Engineer: The target is a Photorhabdus luminescens subsp. laumondii TTO1 protein from genome segment 8/17, possibly a single domain: MAHIQLGNGEIINLTEAETRNSREAKGGYVYMLDNIAYKPMNLNNSIKSVFKNCDRSYGLPSVYLDVFNAKFSFQGSNGIDRNDDATIIKMKRIDTSNNSGNHFFQISHGGRANLENFINNESDKERLKRILRALCAARESNLKDIQGFYSSKGSNPILFCDIHCGTTPSLEIEELIEYTQNRMKNSLDD

The starting design is an 84-residue minibinder: SRRRGRGRFGDEDAMYEAAVHMVAAPARRLLRAGRMDDAVAHIREVLANPDDGDAEFLRDTLAQLARELRDRPALVEAFRRRLQ

Backbone model:
Amino acid sequence: MAHIQLGNGEIINLTEAETRNSREAKGGYVYMLDNIAYKPMNLNNSIKSVFKNCDRSYGLPSVYLDVFNAKFSFQGSNGIDRNDDATIIKMKRIDTSNNSGNHFFQISHGGRANLENFINNESDKERLKRILRALCAARESNLKDIQGFYSSKGSNPILFCDIHCGTTPSLEIEELIEYTQNRMKNSLDD
Amino acid sequence: SRRRGRGRFGDEDAMYEAAVHMVAAPARRLLRAGRMDDAVAHIREVLANPDDGDAEFLRDTLAQLARELRDRPALVEAFRRRLQ
Repeated sequence: MAHIQLGNGEIINLTEAETRNSREAKGGYVYMLDNIAYKPMNLNNSIKSVFKNCDRSYGLPSVYLDVFNAKFSFQGSNGIDRNDDATIIKMKRIDTSNNSGNHFFQISHGGRANLENFINNESDKERLKRILRALCAARESNLKDIQGFYSSKGSNPILFCDIHCGTTPSLEIEELIEYTQNRMKNSLDD
Repeated sequence: SRRRGRGRFGDEDAMYEAAVHMVAAPARRLLRAGRMDDAVAHIREVLANPDDGDAEFLRDTLAQLARELRDRPALVEAFRRRLQ
């Protein structure tokens, strides 16, 4: 029933997708297929322009895989089929099951302590540099309600999700940057 | 889609609000550093593919900058003129 039609005619069939309610999403749902989540939004080229390459453009490593415009077909609550222009947010669906090595964090909900422990236990200099770079990017973009995933495996130690921004940097992010810098300084002395 | 001013952006507009803030923050820093040309280039890069939505986004971004640079209204006005 629900599907996304790309400009090249390719169809993403969402009929079998698991759904999650979302007030931000066009049609009210985020659609999850395996390791991918699709969030249809009202058509907005500014959301596409800003978030399509947010790692490249703003240094924010994130779960966002792609942001693109498409036709979104769905059945409205009144039973009438809709086929609307939409901006589609394509995201990684992070596996946080046991032994995945991936963990959700939200700084306002104890995530700072979890991140400090994660940083303290990280021994790879390149991964520490990537952590610091991600935290600095969060500061520069004035992220608020900061949340995401940290991972003990692979090259992406931090991926932000549900990006929200304020007008000033979070105090907690400044403290995490200092914590990471001190960790790296002590590691270099070894 | 809603274009109402109630609650600024409402729940369904949170990602749009984030986009506005993400563009405004570097522009503010560049403007405060006296780097007007770089701030103009930053905004123009984001708006490189104009459509019906880009005028609204520019308006909202400039409004956000005006709030953040309340102490420097002449700077914001000069920036606005450069973008026209």

How does it sit?

Analyst: Every structure and binding effect here is computed, not measured. The binder's first helix supplies most of the interface. Its Met15 rests against target Met41, Ile47, Phe51 and Ile89, and its Met22 against target Val50, Phe51, Tyr58 and Cys165. Binder His21 hydrogen-bonds to the target's Gly166 backbone, and binder Arg29 forms a salt bridge with target Glu140. The second and third helices reach target Tyr58 and Ser46, respectively.

Engineer: Binder Tyr16 grazes target Asn44 and Ile47, and binder Arg28 grazes target Asn142 and Thr167. Is the interaction likely to be reinforced by Tyr16Trp with Arg28Glu?

Analyst: No, likely undermined severely. No reliable pose emerges. The larger ring or the charge reversal could be responsible.

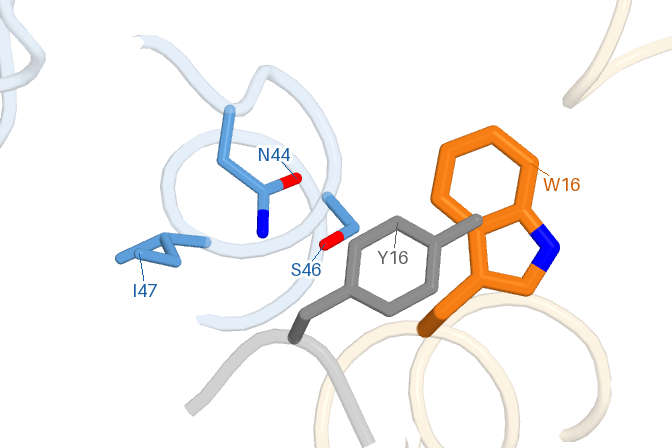
Tyr16Trp, with the old side chain gray, the new one orange, and target Asn44, Ser46 and Ile47 blue. Here and below, any dashes link polar atoms that lie close in one sampled model; the text follows the consensus of the predictions, so the two can differ.

Engineer: Binder Asp11 contacts target Arg23, while second-helix Val46 skims target Ser49, Val50 and Tyr58. Does binding get worse or better with Asp11Gly plus Val46Lys?

Analyst: Better, most likely, making this the working design. Lys46 hydrogen-bonds to target Tyr58, which loosens against binder His42, and Gly11 grazes target Glu24 and Met41. The new bond may help, as may removing an acid near Glu24.

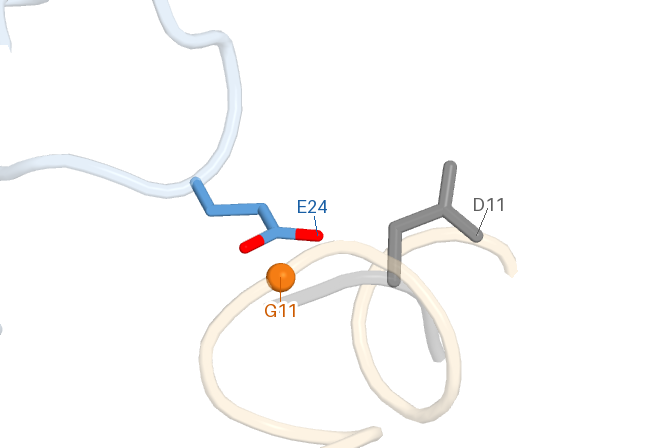
Asp11Gly near target Glu24, with the old binder laid onto the new pose.

Engineer: Binder His42 now only brushes target Tyr58. Rate His42Phe: helps, hurts, or neutral?

Analyst: Neutral, by prediction, so histidine stays. Phenylalanine also just brushes that tyrosine, apparently adding little.

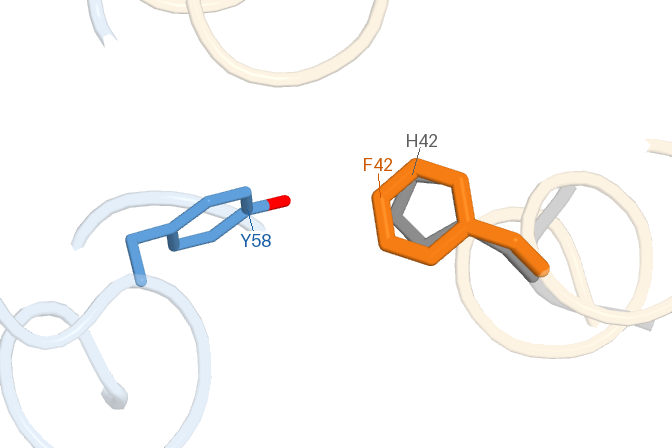
His42Phe beside target Tyr58.

Engineer: Binder Met15 nestles among target Met41, Ile47, Phe51 and Ile89. Rate Met15Phe as positive, negative, or null for affinity.

Analyst: Strongly negative, most likely, with no dependable pose. This hydrophobic pocket probably accommodates a flexible chain better than a rigid ring.

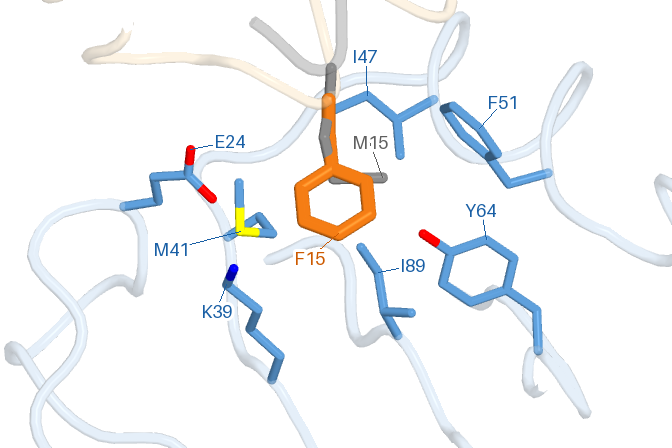
Met15Phe among target residues including Met41, Ile47, Phe51 and Ile89.

Engineer: Binder Arg29 pairs with target Glu140. Is the interaction likely to be reinforced by Arg29His?

Analyst: No, likely undermined. Histidine touches the glutamate without a salt bridge, presumably because it is shorter and mostly uncharged.

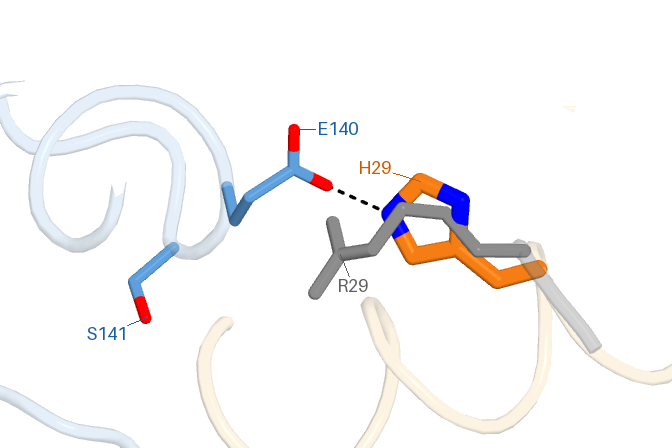
Arg29His beside target Glu140 and Ser141.

Engineer: Binder Lys46 hydrogen-bonds to target Tyr58. Is binding worse or better with Lys46Thr?

Analyst: Worse, most likely. Threonine only skims target Ser49, Val50 and Tyr58, the pose shifts, and binder Met15 picks up target Tyr64. Losing the hydrogen bond may matter in this setting.

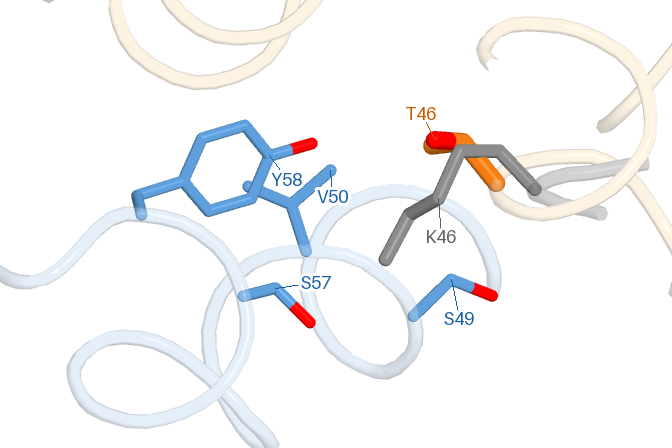
Lys46Thr with target Ser49, Val50, Ser57 and Tyr58.

Engineer: Binder Val23 lightly touches target Val50 and Tyr58. Does Val23Trp help, hurt, or stay neutral?

Analyst: It is predicted neutral and is not kept. Tryptophan's contact remains marginal, although the binder's Asp52 backbone gains a hydrogen bond to target Ser49.

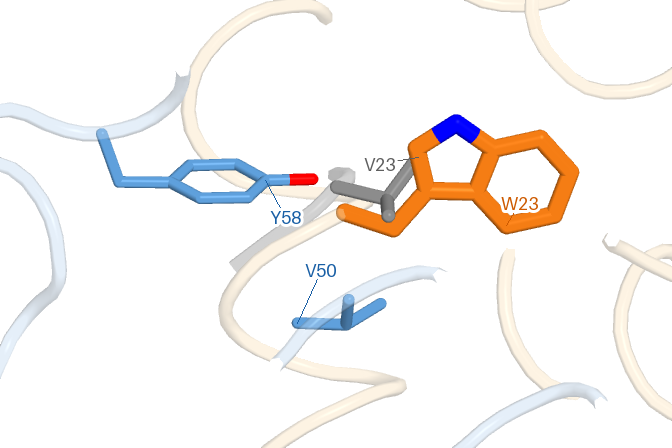
Val23Trp beside target Val50 and Tyr58.

Engineer: Binder Met15 occupies its pocket, and binder Met22 lies against target Val50, Phe51, Tyr58 and Leu60. Is Met15Phe with Met22Leu positive, negative, or null for affinity?

Analyst: Strongly negative, most likely, without a credible pose. Met15Phe does that alone, so leucine's effect remains unknown.

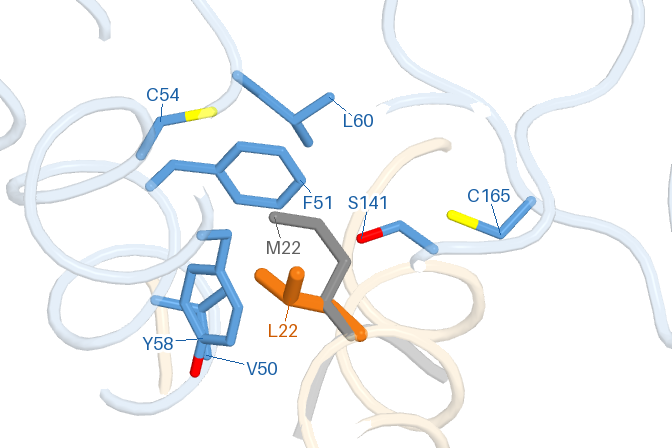
Met22Leu, laid onto the earlier design's pose, among target residues including Val50, Phe51, Tyr58 and Leu60.

Engineer: Given binder Val23's light contact with target Val50 and Tyr58, is Val23Ile likely to reinforce the interaction?

Analyst: No, it is likely left as is, and valine stays. Isoleucine touches both as faintly as tryptophan does, suggesting a tolerant edge position.

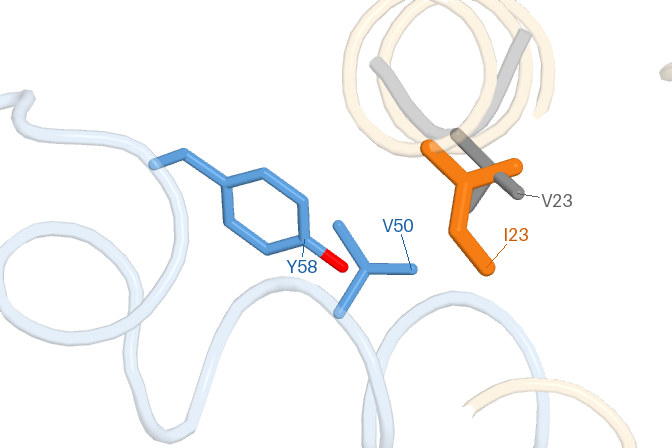
Val23Ile beside target Val50 and Tyr58.

Engineer: In the working design, Tyr16 leans on target Ser46. Does binding get worse or better with Tyr16His?

Analyst: Better, most likely, and it is carried forward. Histidine settles against target Ile47. Binder His21 and Glu68 gain hydrogen bonds to target Asn142, while His21 loses its bond to target Gly166. The smaller ring may let the helix seat more favorably.

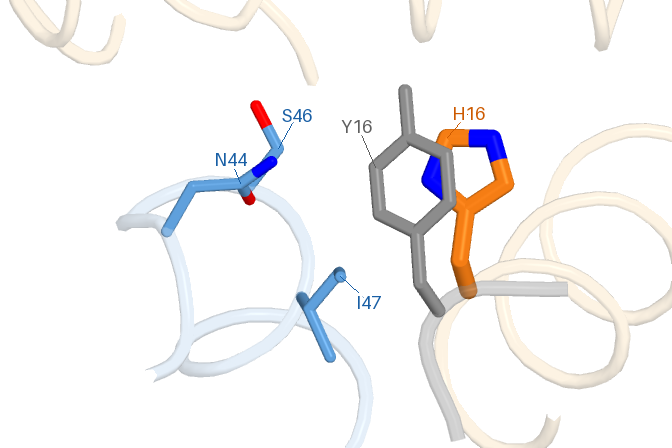
Tyr16His with target Asn44, Ser46 and Ile47.

Engineer: Leu47, on the binder's second helix, grazes target Ser46. Rate Leu47Phe: helps, hurts, or neutral?

Analyst: Helps, by prediction, and it joins the working design. Phe47 has no persistent target contact, so the benefit may be indirect. Binder Phe9 and Arg29 gain packing against target Lys144 and Glu140, respectively, and binder Lys46 hydrogen-bonds to target Ser49.

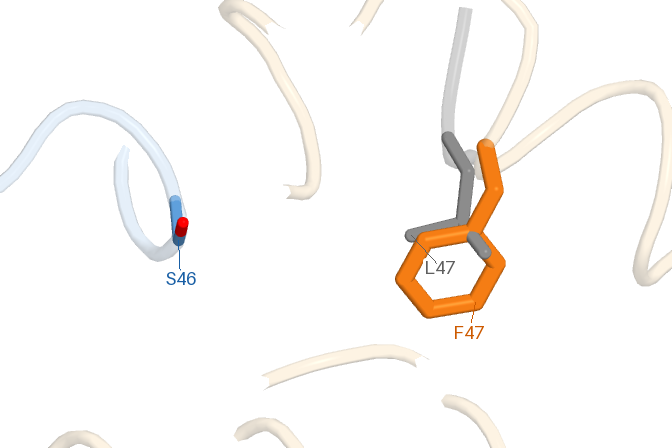
Leu47Phe near target Ser46.

Engineer: Binder Gly11 skims target Glu24 and Met41, and binder His42 skims target Tyr58. Rate Gly11Asp with His42Phe as positive, negative, or null for affinity.

Analyst: Null, most likely, so neither is kept. Asp11 meets the like-charged target Glu24, while Phe42 hardly reaches the tyrosine. Binder Val23 gains target Tyr58 and binder Phe9 loses target Lys144, so the effects may cancel.

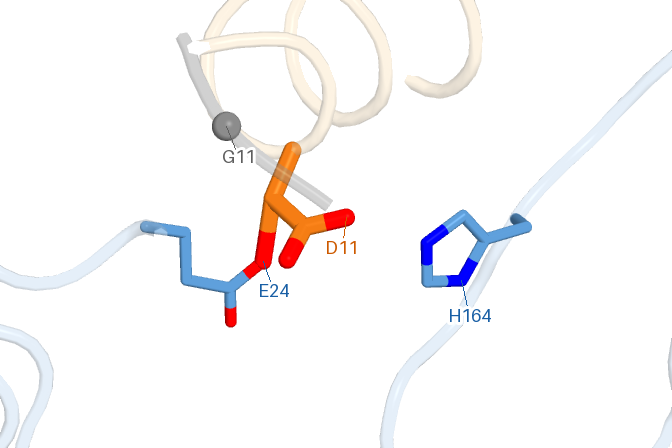
Gly11Asp with target Glu24 and His164.

Engineer: Binder Glu17 brushes target Cys165 and Gly166, and binder Arg29 holds its salt bridge to target Glu140. Is the interaction likely to be reinforced by Glu17Ala with Arg29Gln?

Analyst: No, likely undermined. Ala17 makes no lasting contact, and Gln29 hydrogen-bonds to Glu140, which loses its packing against binder Ala25. Lost charge pairing would fit the Arg29His result, though Glu17Ala may contribute.

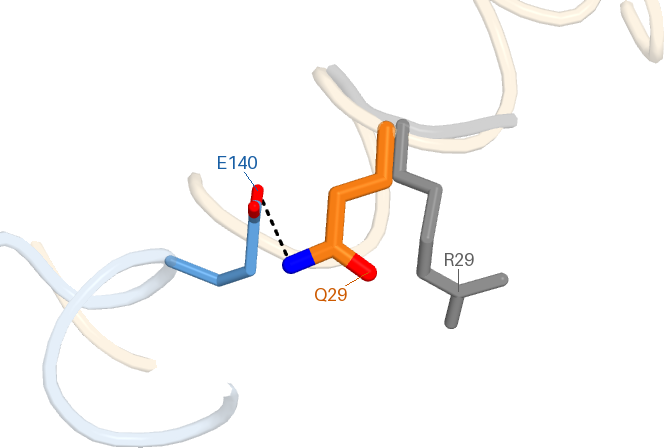
Arg29Gln beside target Glu140.

Engineer: Binder His16 now only grazes target Ile47. Binder His21 hydrogen-bonds to target Asn142 and rests on Cys165 and Gly166. Is binding worse or better with His16Val plus His21Asn?

Analyst: Much worse, most likely. Val16 contacts target Ile47, and Asn21 bonds to the target's Cys165 and Gly166 backbone, but the pose shifts and binder Met22 loses target Leu60. The shorter asparagine may draw the helix out of place, although neither substitution is isolated.

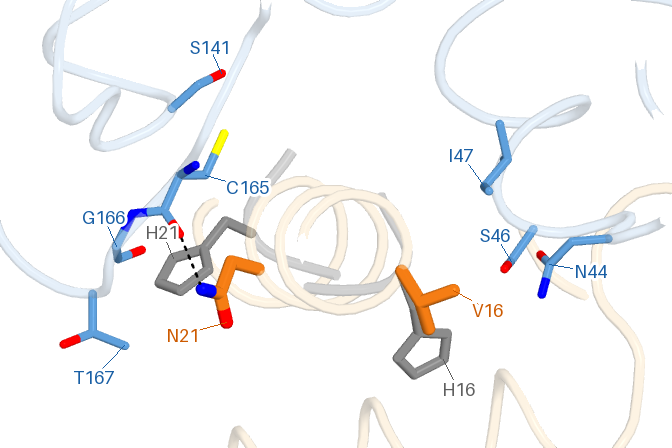
His21Asn and His16Val with target residues including Ile47, Cys165 and Gly166.

Engineer: Phe9, in a binder loop, contacts target Lys144 and His164, and binder Ala19 sits against target Val50. Rate Phe9Arg with Ala19Trp: helps, hurts, or neutral?

Analyst: Hurts badly, by prediction, leaving no trustworthy pose. Tryptophan probably overfills alanine's space, and arginine might be repelled by the target's lysine.

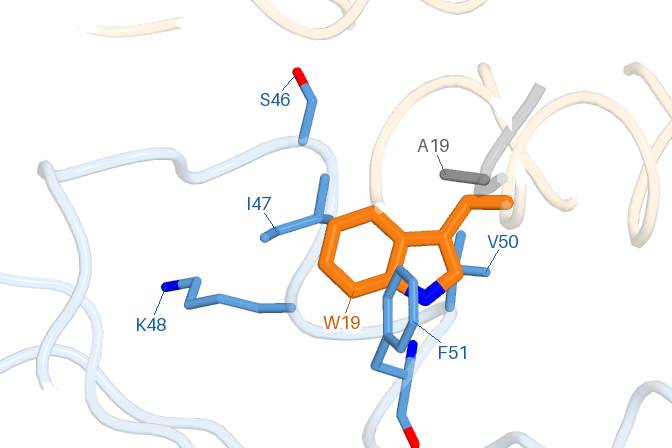
Ala19Trp, laid onto the earlier design's pose, near target residues including Ile47, Val50 and Phe51.

Engineer: Binder Phe9 has those same contacts, and binder Lys46 hydrogen-bonds to target Ser49. Is Phe9Leu with Lys46Met positive, negative, or null for affinity?

Analyst: Strongly negative, most likely. Leu9 finds no stable contact, and Met46 touches the serine without that bond. Hydrogen bonds from binder His21 to target Asn142 and from binder Arg28 to the target's Glu140 backbone also disappear. These losses apparently outweigh new backbone bonds from binder Asp51 and Asp52.

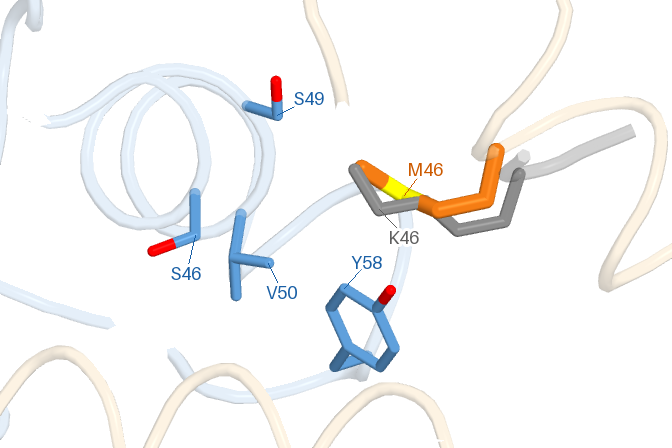
Lys46Met with target Ser46, Ser49, Val50 and Tyr58.

Engineer: Binder His42 still brushes target Tyr58, and binder Lys46 still bonds to target Ser49. Is the interaction likely to be reinforced by His42Phe with Lys46Val?

Analyst: Yes, likely reinforced, and both are kept. Phe42 now presses against the tyrosine, and Val46's backbone hydrogen-bonds to target Ser46. Binder Glu12 gains a bond to the target's Asn42 backbone, and binder Met15 trades target Ile47 for Leu43. Since His42Phe alone appears neutral earlier, valine may let the ring move closer.

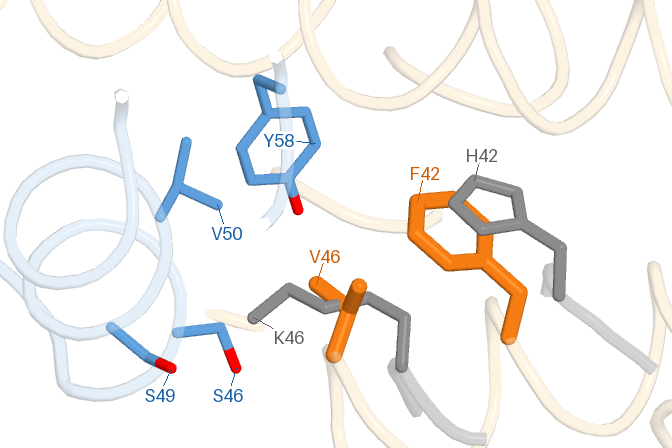
Lys46Val and His42Phe with target Ser46, Ser49, Val50 and Tyr58.

Engineer: Which variant is best overall?

Analyst: That one, carrying Asp11Gly, Tyr16His, His42Phe and Leu47Phe, with the original Val46 restored. It is predicted to bind far better than the start, through a confidently modelled interface: SRRRGRGRFGGEDAMHEAAVHMVAAPARRLLRAGRMDDAVAFIREVFANPDDGDAEFLRDTLAQLARELRDRPALVEAFRRRLQ

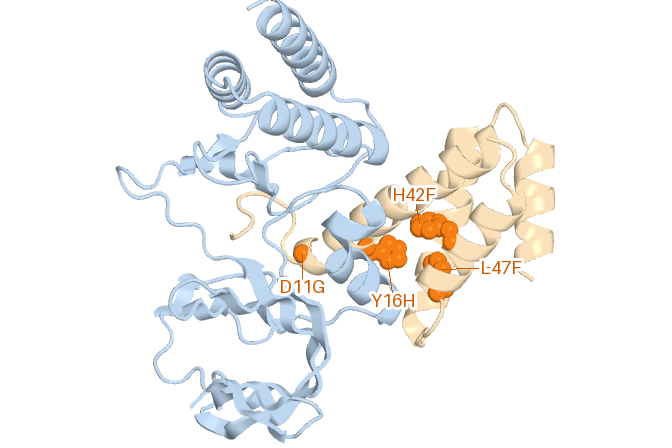
The final complex, with the target pale blue, the binder pale orange and side chains differing from the start as orange spheres.

Engineer: What does this target want from a binder?

Analyst: The predictions favor a helix with flexible methionines at 15 and 22 on the hydrophobic surface around target Phe51, and probably a small residue at 19. They favor binder His16 against target Ile47, binder His21 bonded to target Asn142, and positive charge near target Glu140, whose salt bridge comes from binder Arg28 in the final model.

On the binder's second helix, they favor Phe47, which ends up against target Ser46, and Phe42 against target Tyr58 when accompanied by binder Val46. Binder Asp51, Asp54 and Phe57 cover the target's stretch from Asn44 to Val50.

Extra bulk at binder position 23 brings no predicted gain. The predictions argue against phenylalanine at 15, threonine at 46 and losing the charge at 29. Less certainly, because they appear only in paired substitutions, they disfavor tryptophan at 16 or 19, asparagine at 21, glutamate at 28 and replacing Phe9.